# Nanobody replacements against a DUF4442 domain-containing protein

Target, a DUF4442 domain-containing protein from Myxococcota: MSVPVAQLVASLPFNQRIGLGVDEEGRVLLEDDATLHNHVGTVHAGALFTLGEAASGVAIGPIVEALGAVPIAKKASIDYLRKARGRVRAEGRVAEAVDAIRARLVAEGRTTFDVDVELRDDAGVEVAHVVVTWHIRAA

Starting nanobody, numbered sequentially: QVQLQESGGGLVQAGGSLRLSCAASGSIDSNYSFGWYRQAPGKQRELVAVITRKFATYADSVKGRFTISRDNAKNTVYLQMDSLRPEDTAVYYCNALRALDGIDVYWGQGTQVTVSS

Here is the predicted structure of the unmutated complex.
């Protein structure tokens, strides 16, 4: 059986300190936890970044397994869009088709691609957006 | 090496309860997380609940009805399933996962839960 990537990500010691959870669809989330709030009662920016980066890692799991590739995060950015309170879910999306990534990996032995991560609260409001650039090479 | 053995599955009427057990043996420590997953016929395996050292999380479809817990003295993880529905019918699997200095993951063989209407 393949590694359950969302459980793996939630099981990392740092992510356990933050309290990352997972849902039935394999998305990572932050529960509403006052210890993660800043002094004005909204979710700390660092917790949102941790959530977004974790979701990016979840999103690439099937791709790197299918391609037999070794991934390294190259850079990340975050936009804070609205004040976030309560539970926040993250979902990452690879920004281009897997076949395009595969073609470059075959031709060059390595490539980069972006993962877009939307962070939304329980009302469906996008509270932040993360982009992670991944570098992969053939194993 | 870690071995996992599920028990407690069976047939139950809708609205009823079951308690699943996952007994872990072998080289297990407090850095393992445990998960319960389920797979209905023709469907993909889906997460039900995860328990780490400090937190438990649940799929939205079971939150409020199911409770994951662990007894560290017995190295056993439980899934208490209350208010069961026919859509909870599936094979339930437990796993143990350690993500410290590498990745170790182990799966049980599964136990059938059938909820009749």
């Amino acid at each position: 059986m393949s590694v359950p990537v969302a459980q793996l990500v939630a099981s990392l010691p740092f992510n356990q300190r933050i309290g990352l959870g997972v849902d039935e669809e394999g998305r990572v989330l932050l529960e509403d936890d006052a210890t993660l709030h800043n002094h004005v009662g909204t979710v700390h920016a660092g917790a949102l970044f941790t959530l977004g980066e974790a979701a990016s890692g979840v999103a690439i799991g099937p791709i790197v397994e299918a391609l037999g590739a070794v991934p390294i995060a190259k850079k990340a950015s975050i936009d804070y869009l609205r004040k976030a309170r309560g539970r926040v879910r993250a979902e990452g999306r690879v920004a281009e088709a897997v076949d395009a990534i595969r073609a470059r990996l075959v031709a060059e032995g390595r490539t980069t691609f972006d993962v877009d991560v939307e962070l939304r609260d329980d009302a469906g409001v996008e509270v932040a957006h993360v982009v992670v650039t991944w570098h992969i090479r053939a194993a | 090496q870690v071995q996992l053995q599920e028990s407690g599955g069976g047939l139950v009427q809708a609205g009823g309860s079951l308690r699943l057990s996952c007994a872990a043996s072998g080289s297990i420590d407090s850095n393992y997380s445990f998960g319960w997953y389920r797979q209905a016929p023709g469907k993909q395996r889906e997460l039900v609940a995860v328990i780490t050292r400090k937190f438990a999380t649940y799929a939205d479809s079971v939150k409020g009805r199911f409770t994951i817990s662990r007894d560290n003295a017995k190295n056993t993880v439980y899934l208490q399933m209350d208010s069961l529905r026919p859509e909870d019918t599936a094979v339930y699997y437990c796993n143990a996962l350690r993500a410290l200095d590498g990745i170790d993951v182990y799966w049980g063989q599964g136990t059938q839960v059938t909820v009749s209407s």

All structures and outcomes here are computed predictions, and no binding was measured.

## The CDR loops and the target's N-terminal region

The first mutant is p.Ser33His + p.Val50Tyr + p.Ala59Tyr + p.Asn95Tyr. In the starting nanobody, Ser33 hydrogen-bonds to target Gln7 and Ser11, Asn95 hydrogen-bonds to target Gln7, Val50 rests against target Gln7 and Val22, and Ala59 meets target Glu24. The mutant is expected to be a far weaker binder. It cannot be placed reliably, perhaps because the new rings crowd target Gln7.

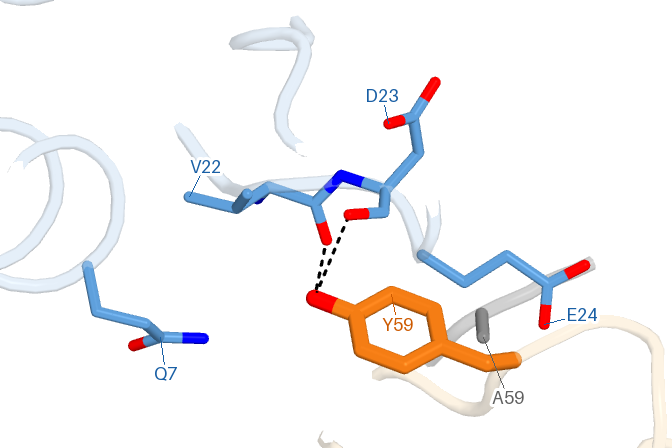
The p.Ala59Tyr site, with the old side chain gray, the new one orange, and target Gln7, Val22, Asp23 and Glu24 blue. Dashes in these pictures mark polar contacts in a single prediction; some don't hold up in repeat predictions, and the text doesn't count them.

On its own, p.Ser33Gln lengthens the CDR1 side chain that bonds to target Gln7 and Ser11. A much weaker binder is expected, with no dependable binding orientation. Glutamine can also form hydrogen bonds, so serine's short reach probably matters.

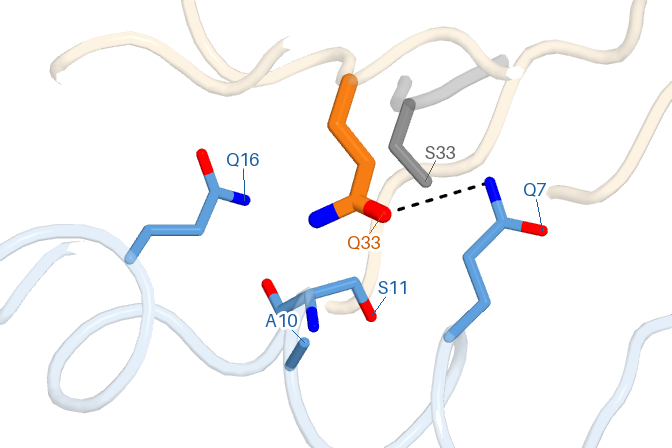
The p.Ser33Gln site beside target Gln7, Ala10, Ser11 and Gln16.

In p.Phe55Gly + p.Ala99Val, CDR2 loses a ring lying against target Gly19, and the CDR3 alanine touching target Ser11 grows. This mutant is expected to be a weaker binder. It docks differently: Gly55 has no lasting contact, and binder Val99 forms backbone hydrogen bonds with target Val98 and Asp99. Losing the ring may loosen the original arrangement, though neither replacement is isolated.

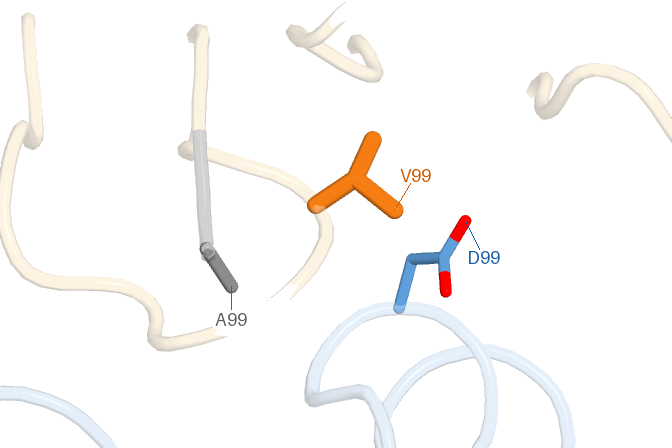
The p.Ala99Val site near target Asp99, with the old binder overlaid on the new pose.

Next, p.Asn31Phe + p.Ala99Val combines the same change beside target Ser11 with one at a CDR1 asparagine that has no stable contact. Predicted binding is about unchanged, so the starting design remains the current lead. Phe31 stays free and Val99 grazes target Leu8. Binder Tyr32, Thr52 and Phe55 gain contacts with target Leu12, Ser11 and Gln16, respectively, while binder Trp107 loses target Pro4, so gains and losses may cancel.

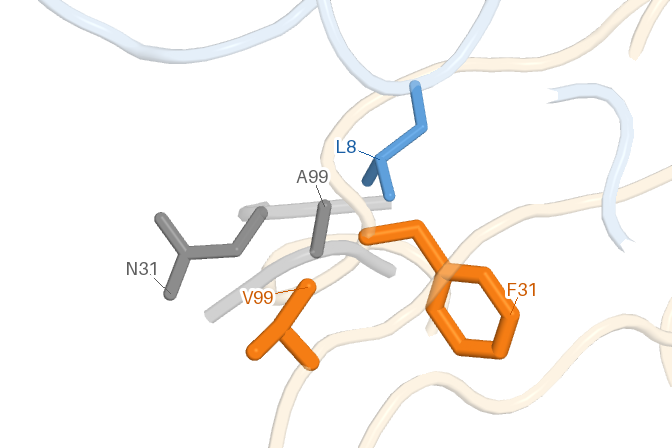
The p.Asn31Phe + p.Ala99Val sites and target Leu8, with the old binder overlaid on the new pose.

The mutant p.Gly35Arg + p.Thr52Asp + p.Ala99Gly + p.Ile103Val alters a glycine that skims target Gln7 and residues touching target Gln16, Ser11 and Leu8, respectively. It is expected to be a far weaker binder and yields no trustworthy complex. Arginine may not fit in glycine's place, and the smaller CDR3 residues offer less nonpolar surface.

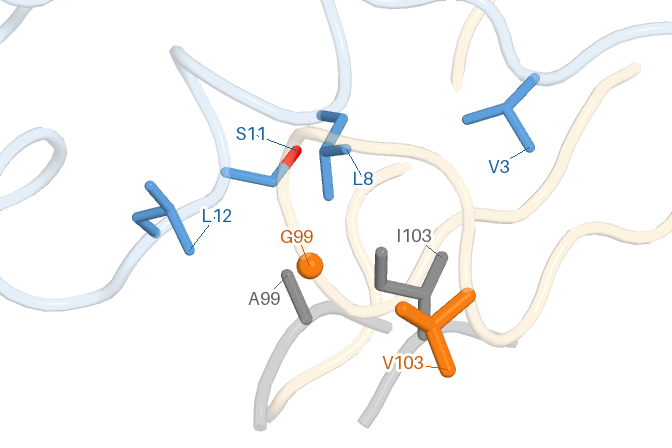
The p.Ala99Gly + p.Ile103Val sites, overlaid on the earlier pose, near target Val3, Leu8, Ser11 and Leu12.

## Around target Gln7

With p.Phe34Tyr, a hydroxyl is added to a CDR1 residue in marginal contact with target Gln7. The mutant is expected to be a stronger binder and becomes the current lead. Tyr34 remains just as marginal, while binder Phe55 gains contact with target Gln16. The benefit may therefore be indirect, through loop positioning.

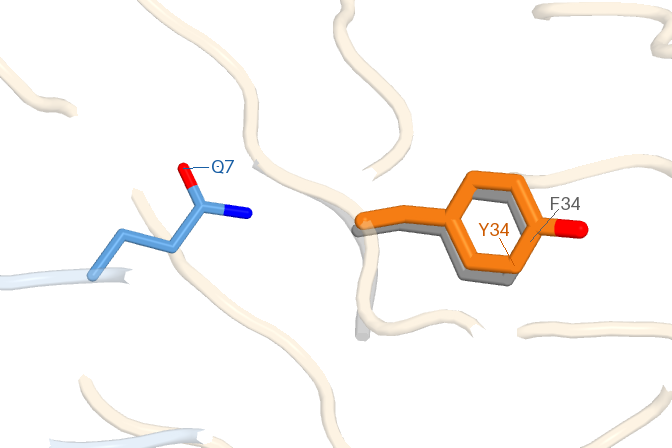
The p.Phe34Tyr site with target Gln7.

On this background, p.Ser33Ala + p.Ile103Leu removes the hydroxyl from the residue bonded to target Gln7 and Ser11 and reshapes the side chain against target Leu8. The expectation is a much weaker binder, with no credible placement. Lost hydrogen bonding is a plausible cause, although leucine may contribute.

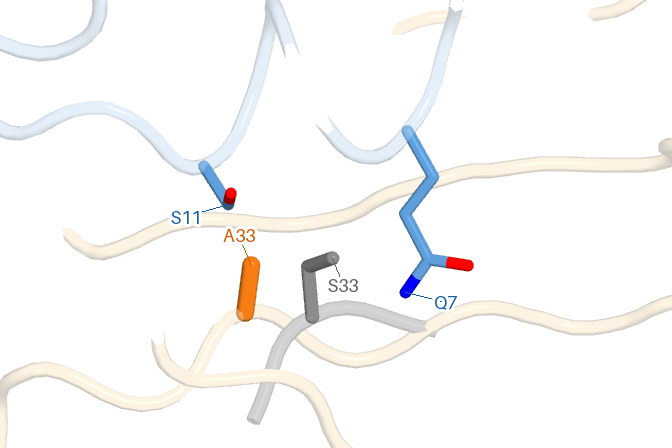
The p.Ser33Ala site with target Gln7 and Ser11.

Both positions in p.Gly35Asp + p.Val50Ser meet target Gln7, the glycine only lightly. This mutant is also expected to be a far weaker binder, and its position on the target is unresolved. Burying a carboxylate while removing valine's nonpolar surface is probably costly.

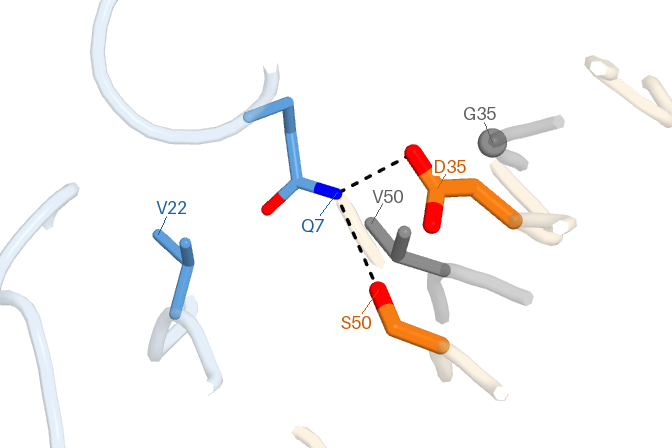
The p.Gly35Asp + p.Val50Ser sites near target Gln7 and Val22.

The pair p.Ala59Asn + p.Asn95Phe changes the alanine against target Glu24 and the asparagine bonded to target Gln7. A far weaker binder is expected, without a reliable docking geometry. A phenyl ring cannot replace the amide's hydrogen bond, which may explain some of the loss.

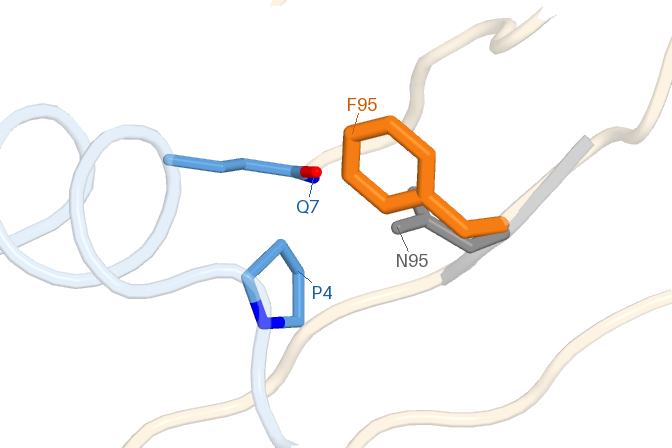
The p.Asn95Phe site, overlaid on the earlier pose, near target Pro4 and Gln7.

## CDR1, CDR2 and the surface near target Gln16 and Gly19

In p.Tyr34Arg + p.Phe55Leu, the outgoing tyrosine brushes target Gln7 and the phenylalanine lies against target Gln16, Gly19 and Leu20. The mutant is expected to bind about as well as the current lead and is not carried forward. Arg34 still brushes target Gln7, and Leu55 keeps only target Gly19, suggesting that neither ring is essential.

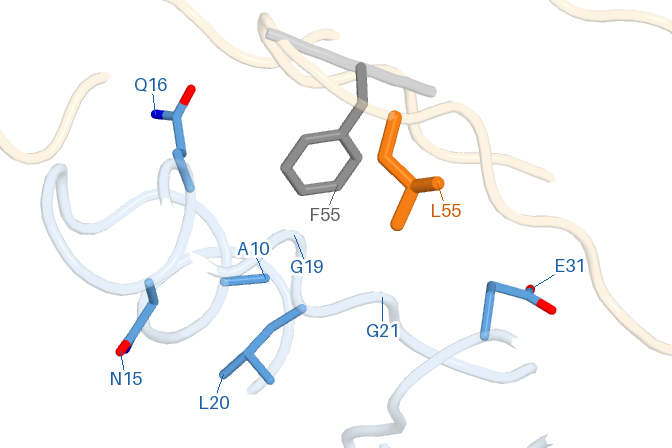
The p.Phe55Leu site among target residues including Gln16, Gly19 and Leu20.

The single replacement p.Tyr32Asp puts an acid in place of a CDR1 ring with no persistent target contact. It is expected to give a much weaker binder, and no convincing complex emerges. The contacts do not explain this result.

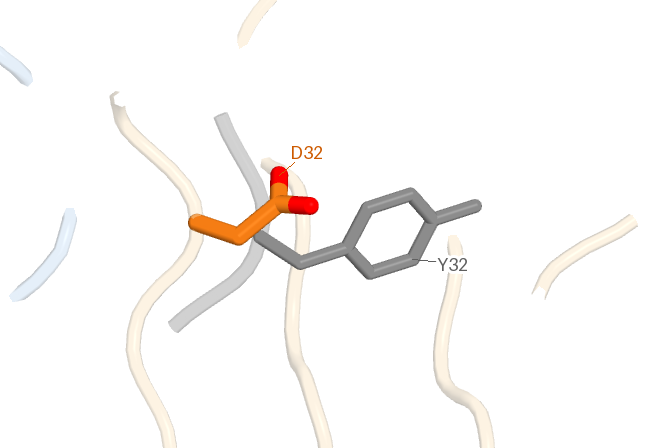
The p.Tyr32Asp site, with no target residue close enough to draw.

The combination p.Asn31Phe + p.Tyr32Asp + p.Phe55Arg + p.Ala99Val changes two CDR1 residues lacking stable contacts, the ring against target Gln16, Gly19 and Leu20, and the alanine at target Ser11. Expected to be a stronger binder, it becomes the current lead. Binder Asp32 hydrogen-bonds to target Gln16, which binder Arg53 now touches too. Arg55 bonds to the backbone of target Gly19, contacts target Glu31 and forms a salt bridge with target Asp33. Val99 covers target Ser11 and Leu12, Phe31 stays free, and binder Val105 loses target Val3. Since Asp32 alone is unfavorable, its value apparently depends on one or more of the accompanying replacements.

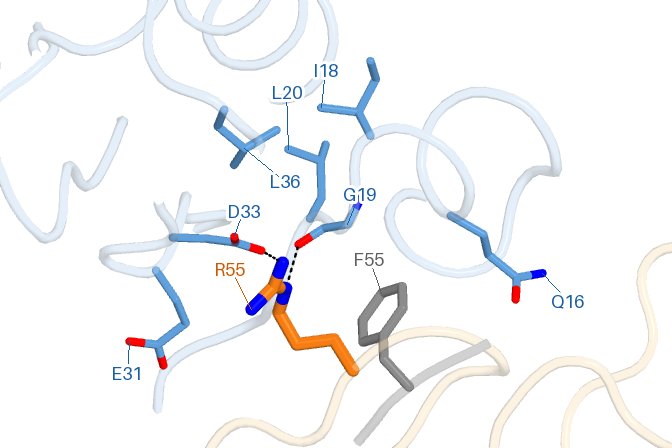
The p.Phe55Arg site among target residues including Gln16, Gly19, Glu31 and Asp33.

Within CDR2, p.Val50Phe + p.Thr52Arg + p.Lys54Arg + p.Arg55Gln alters the valine at target Gln7, two residues at target Gln16, and the arginine paired with target Asp33. The result is expected to be a far weaker binder, with no secure placement. Added bulk at binder positions 50 and 52 may hold the surfaces apart.

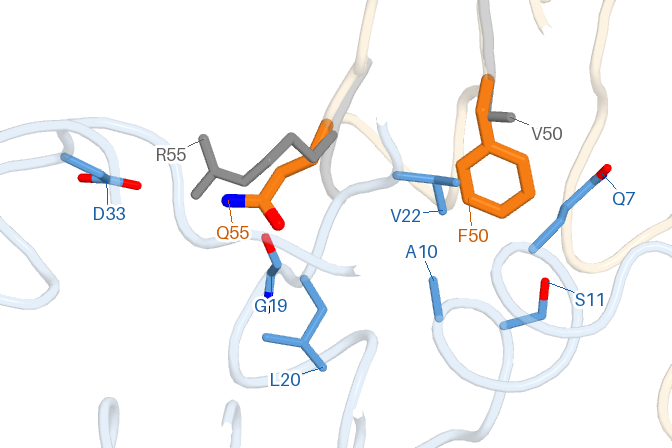
The p.Val50Phe + p.Arg55Gln sites, overlaid on the earlier pose, near target residues including Gln7, Gly19 and Asp33.

## The target's strands and adjoining helices

The mutant p.Tyr34Gly + p.Lys54Thr + p.Thr57Glu + p.Tyr58Phe replaces tyrosines that graze target Gln7 and Val22, the lysine at target Gln16, and a threonine that touches target Gly21 and Glu31 and bonds to the backbone of target Val22. A much weaker binder is expected, its orientation uncertain. Glu57 could repel target Glu31, and Gly34 could destabilize CDR1.

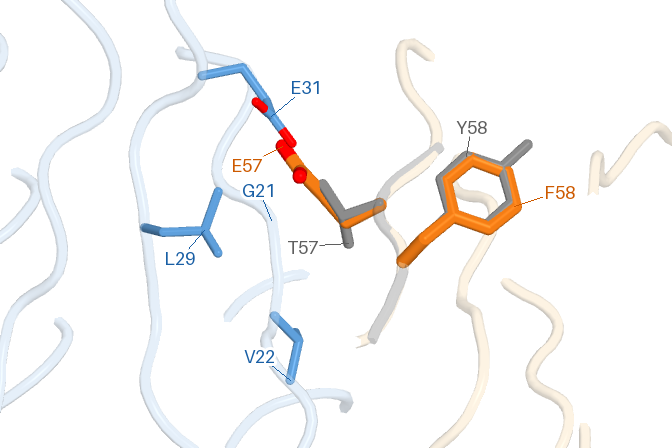
The p.Thr57Glu + p.Tyr58Phe sites, overlaid on the earlier pose, near target Gly21, Val22, Leu29 and Glu31.

Taken alone, p.Asn95Tyr exchanges the amide bonded to target Gln7 for a phenol. The mutant is expected to be a far weaker binder and cannot be docked with confidence. As with the earlier aromatic replacements here, the ring probably crowds a site suited to a compact polar group.

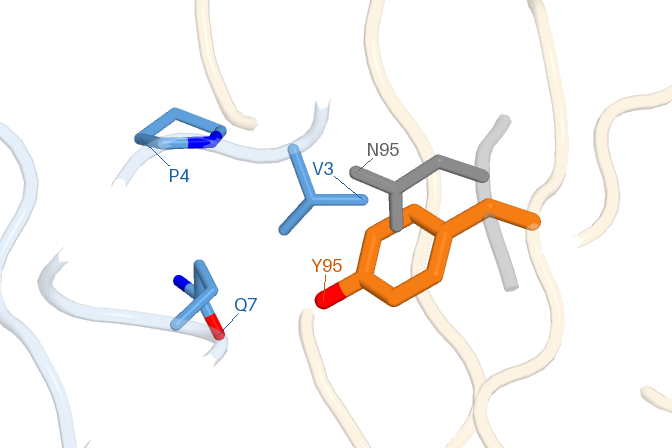
The p.Asn95Tyr site near target Val3, Pro4 and Gln7.

Two starting residues return in p.Asp32Tyr + p.Tyr34Phe, replacing the aspartate bonded to target Gln16 and the tyrosine skimming target Gln7. This is expected to be a much weaker binder, with no dependable complex. Both restored residues are tolerated in the starting design, so the preferences of CDR1 seem to have shifted with its surroundings.

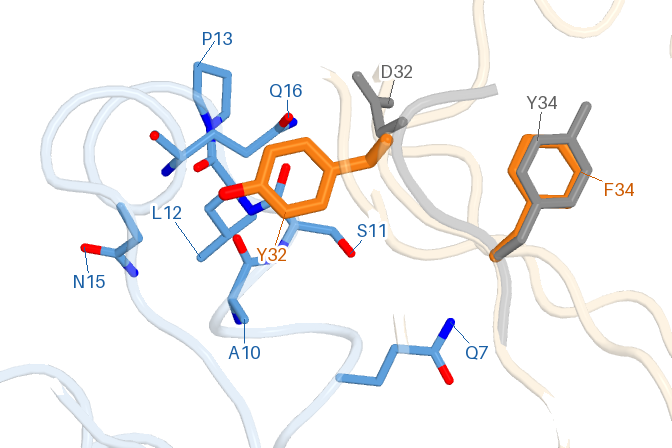
The p.Asp32Tyr + p.Tyr34Phe sites, overlaid on the earlier pose, near target residues including Gln7, Ser11 and Gln16.

In p.Tyr34Phe + p.Arg55Ile, the same tyrosine changes along with the arginine that engages target Gly19, Glu31 and Asp33. A stronger binder is expected, and this mutant becomes the current lead. Phe34 still skims target Gln7, Ile55 touches only target Gly19, and binder Thr52 gains target Ala10. The salt bridge thus appears dispensable, though the contacts do not clearly explain the gain. Tolerance of Phe34 here suggests that losing Asp32 drives the preceding result.

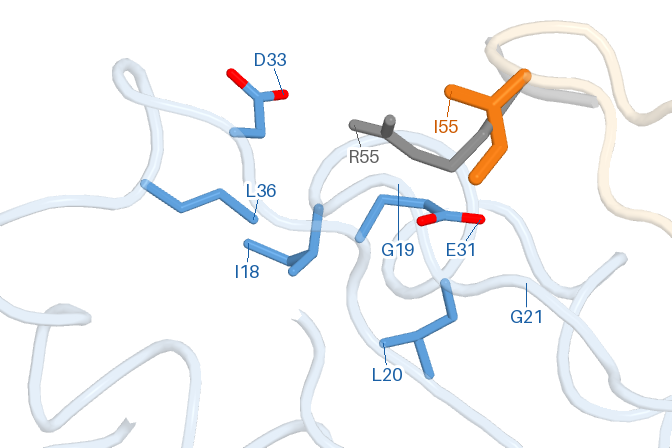
The p.Arg55Ile site among target residues including Gly19, Glu31 and Asp33.

## The whole interface

The best design carries p.Asn31Phe + p.Tyr32Asp + p.Phe55Ile + p.Ala99Val and is expected to be a far stronger binder than the starting nanobody.

Final sequence: QVQLQESGGGLVQAGGSLRLSCAASGSIDSFDSFGWYRQAPGKQRELVAVITRKIATYADSVKGRFTISRDNAKNTVYLQMDSLRPEDTAVYYCNALRVLDGIDVYWGQGTQVTVSS

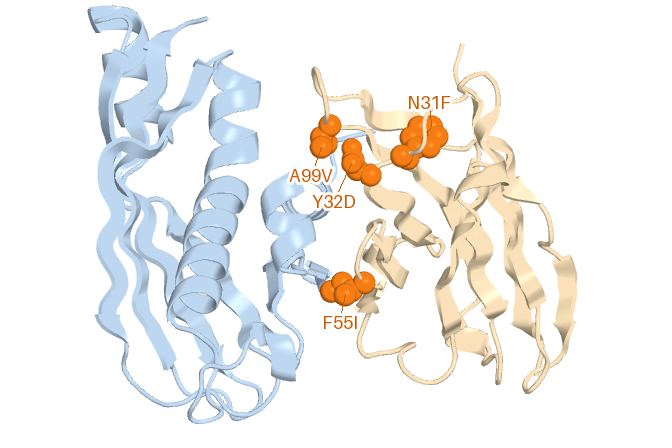
The final complex, with the target pale blue, the binder pale orange and side chains that differ from the start as orange spheres.

The predictions favor compact polar residues at binder positions 33 and 95, where serine and asparagine join framework Tyr37 in hydrogen-bonding to target Gln7. Nonpolar binder residues Leu97, Val99, Ile103 and Trp107 cover target Met1, Pro4, Leu8 and Leu12. Along the strands, binder Thr57 bonds to the backbone of target Val22. Framework Asp60 pairs with target Arg87 and Arg89, and framework Lys63 with target Glu31, although no mutant tests these salt bridges.

At binder position 55, a sizeable side chain against target Gly19 appears sufficient, without needing a ring or a charge. Binder Asp32 is favored opposite target Gln16, but only in designs that also carry Phe31, Val99 and a replacement at position 55. The predictions most directly disfavor lengthening binder Ser33 or placing a ring at position 95. Combined replacements also argue against removing the Ser33 hydroxyl, and against charge at binder position 35, bulk at 50, glycine at 55 and an acid at 57.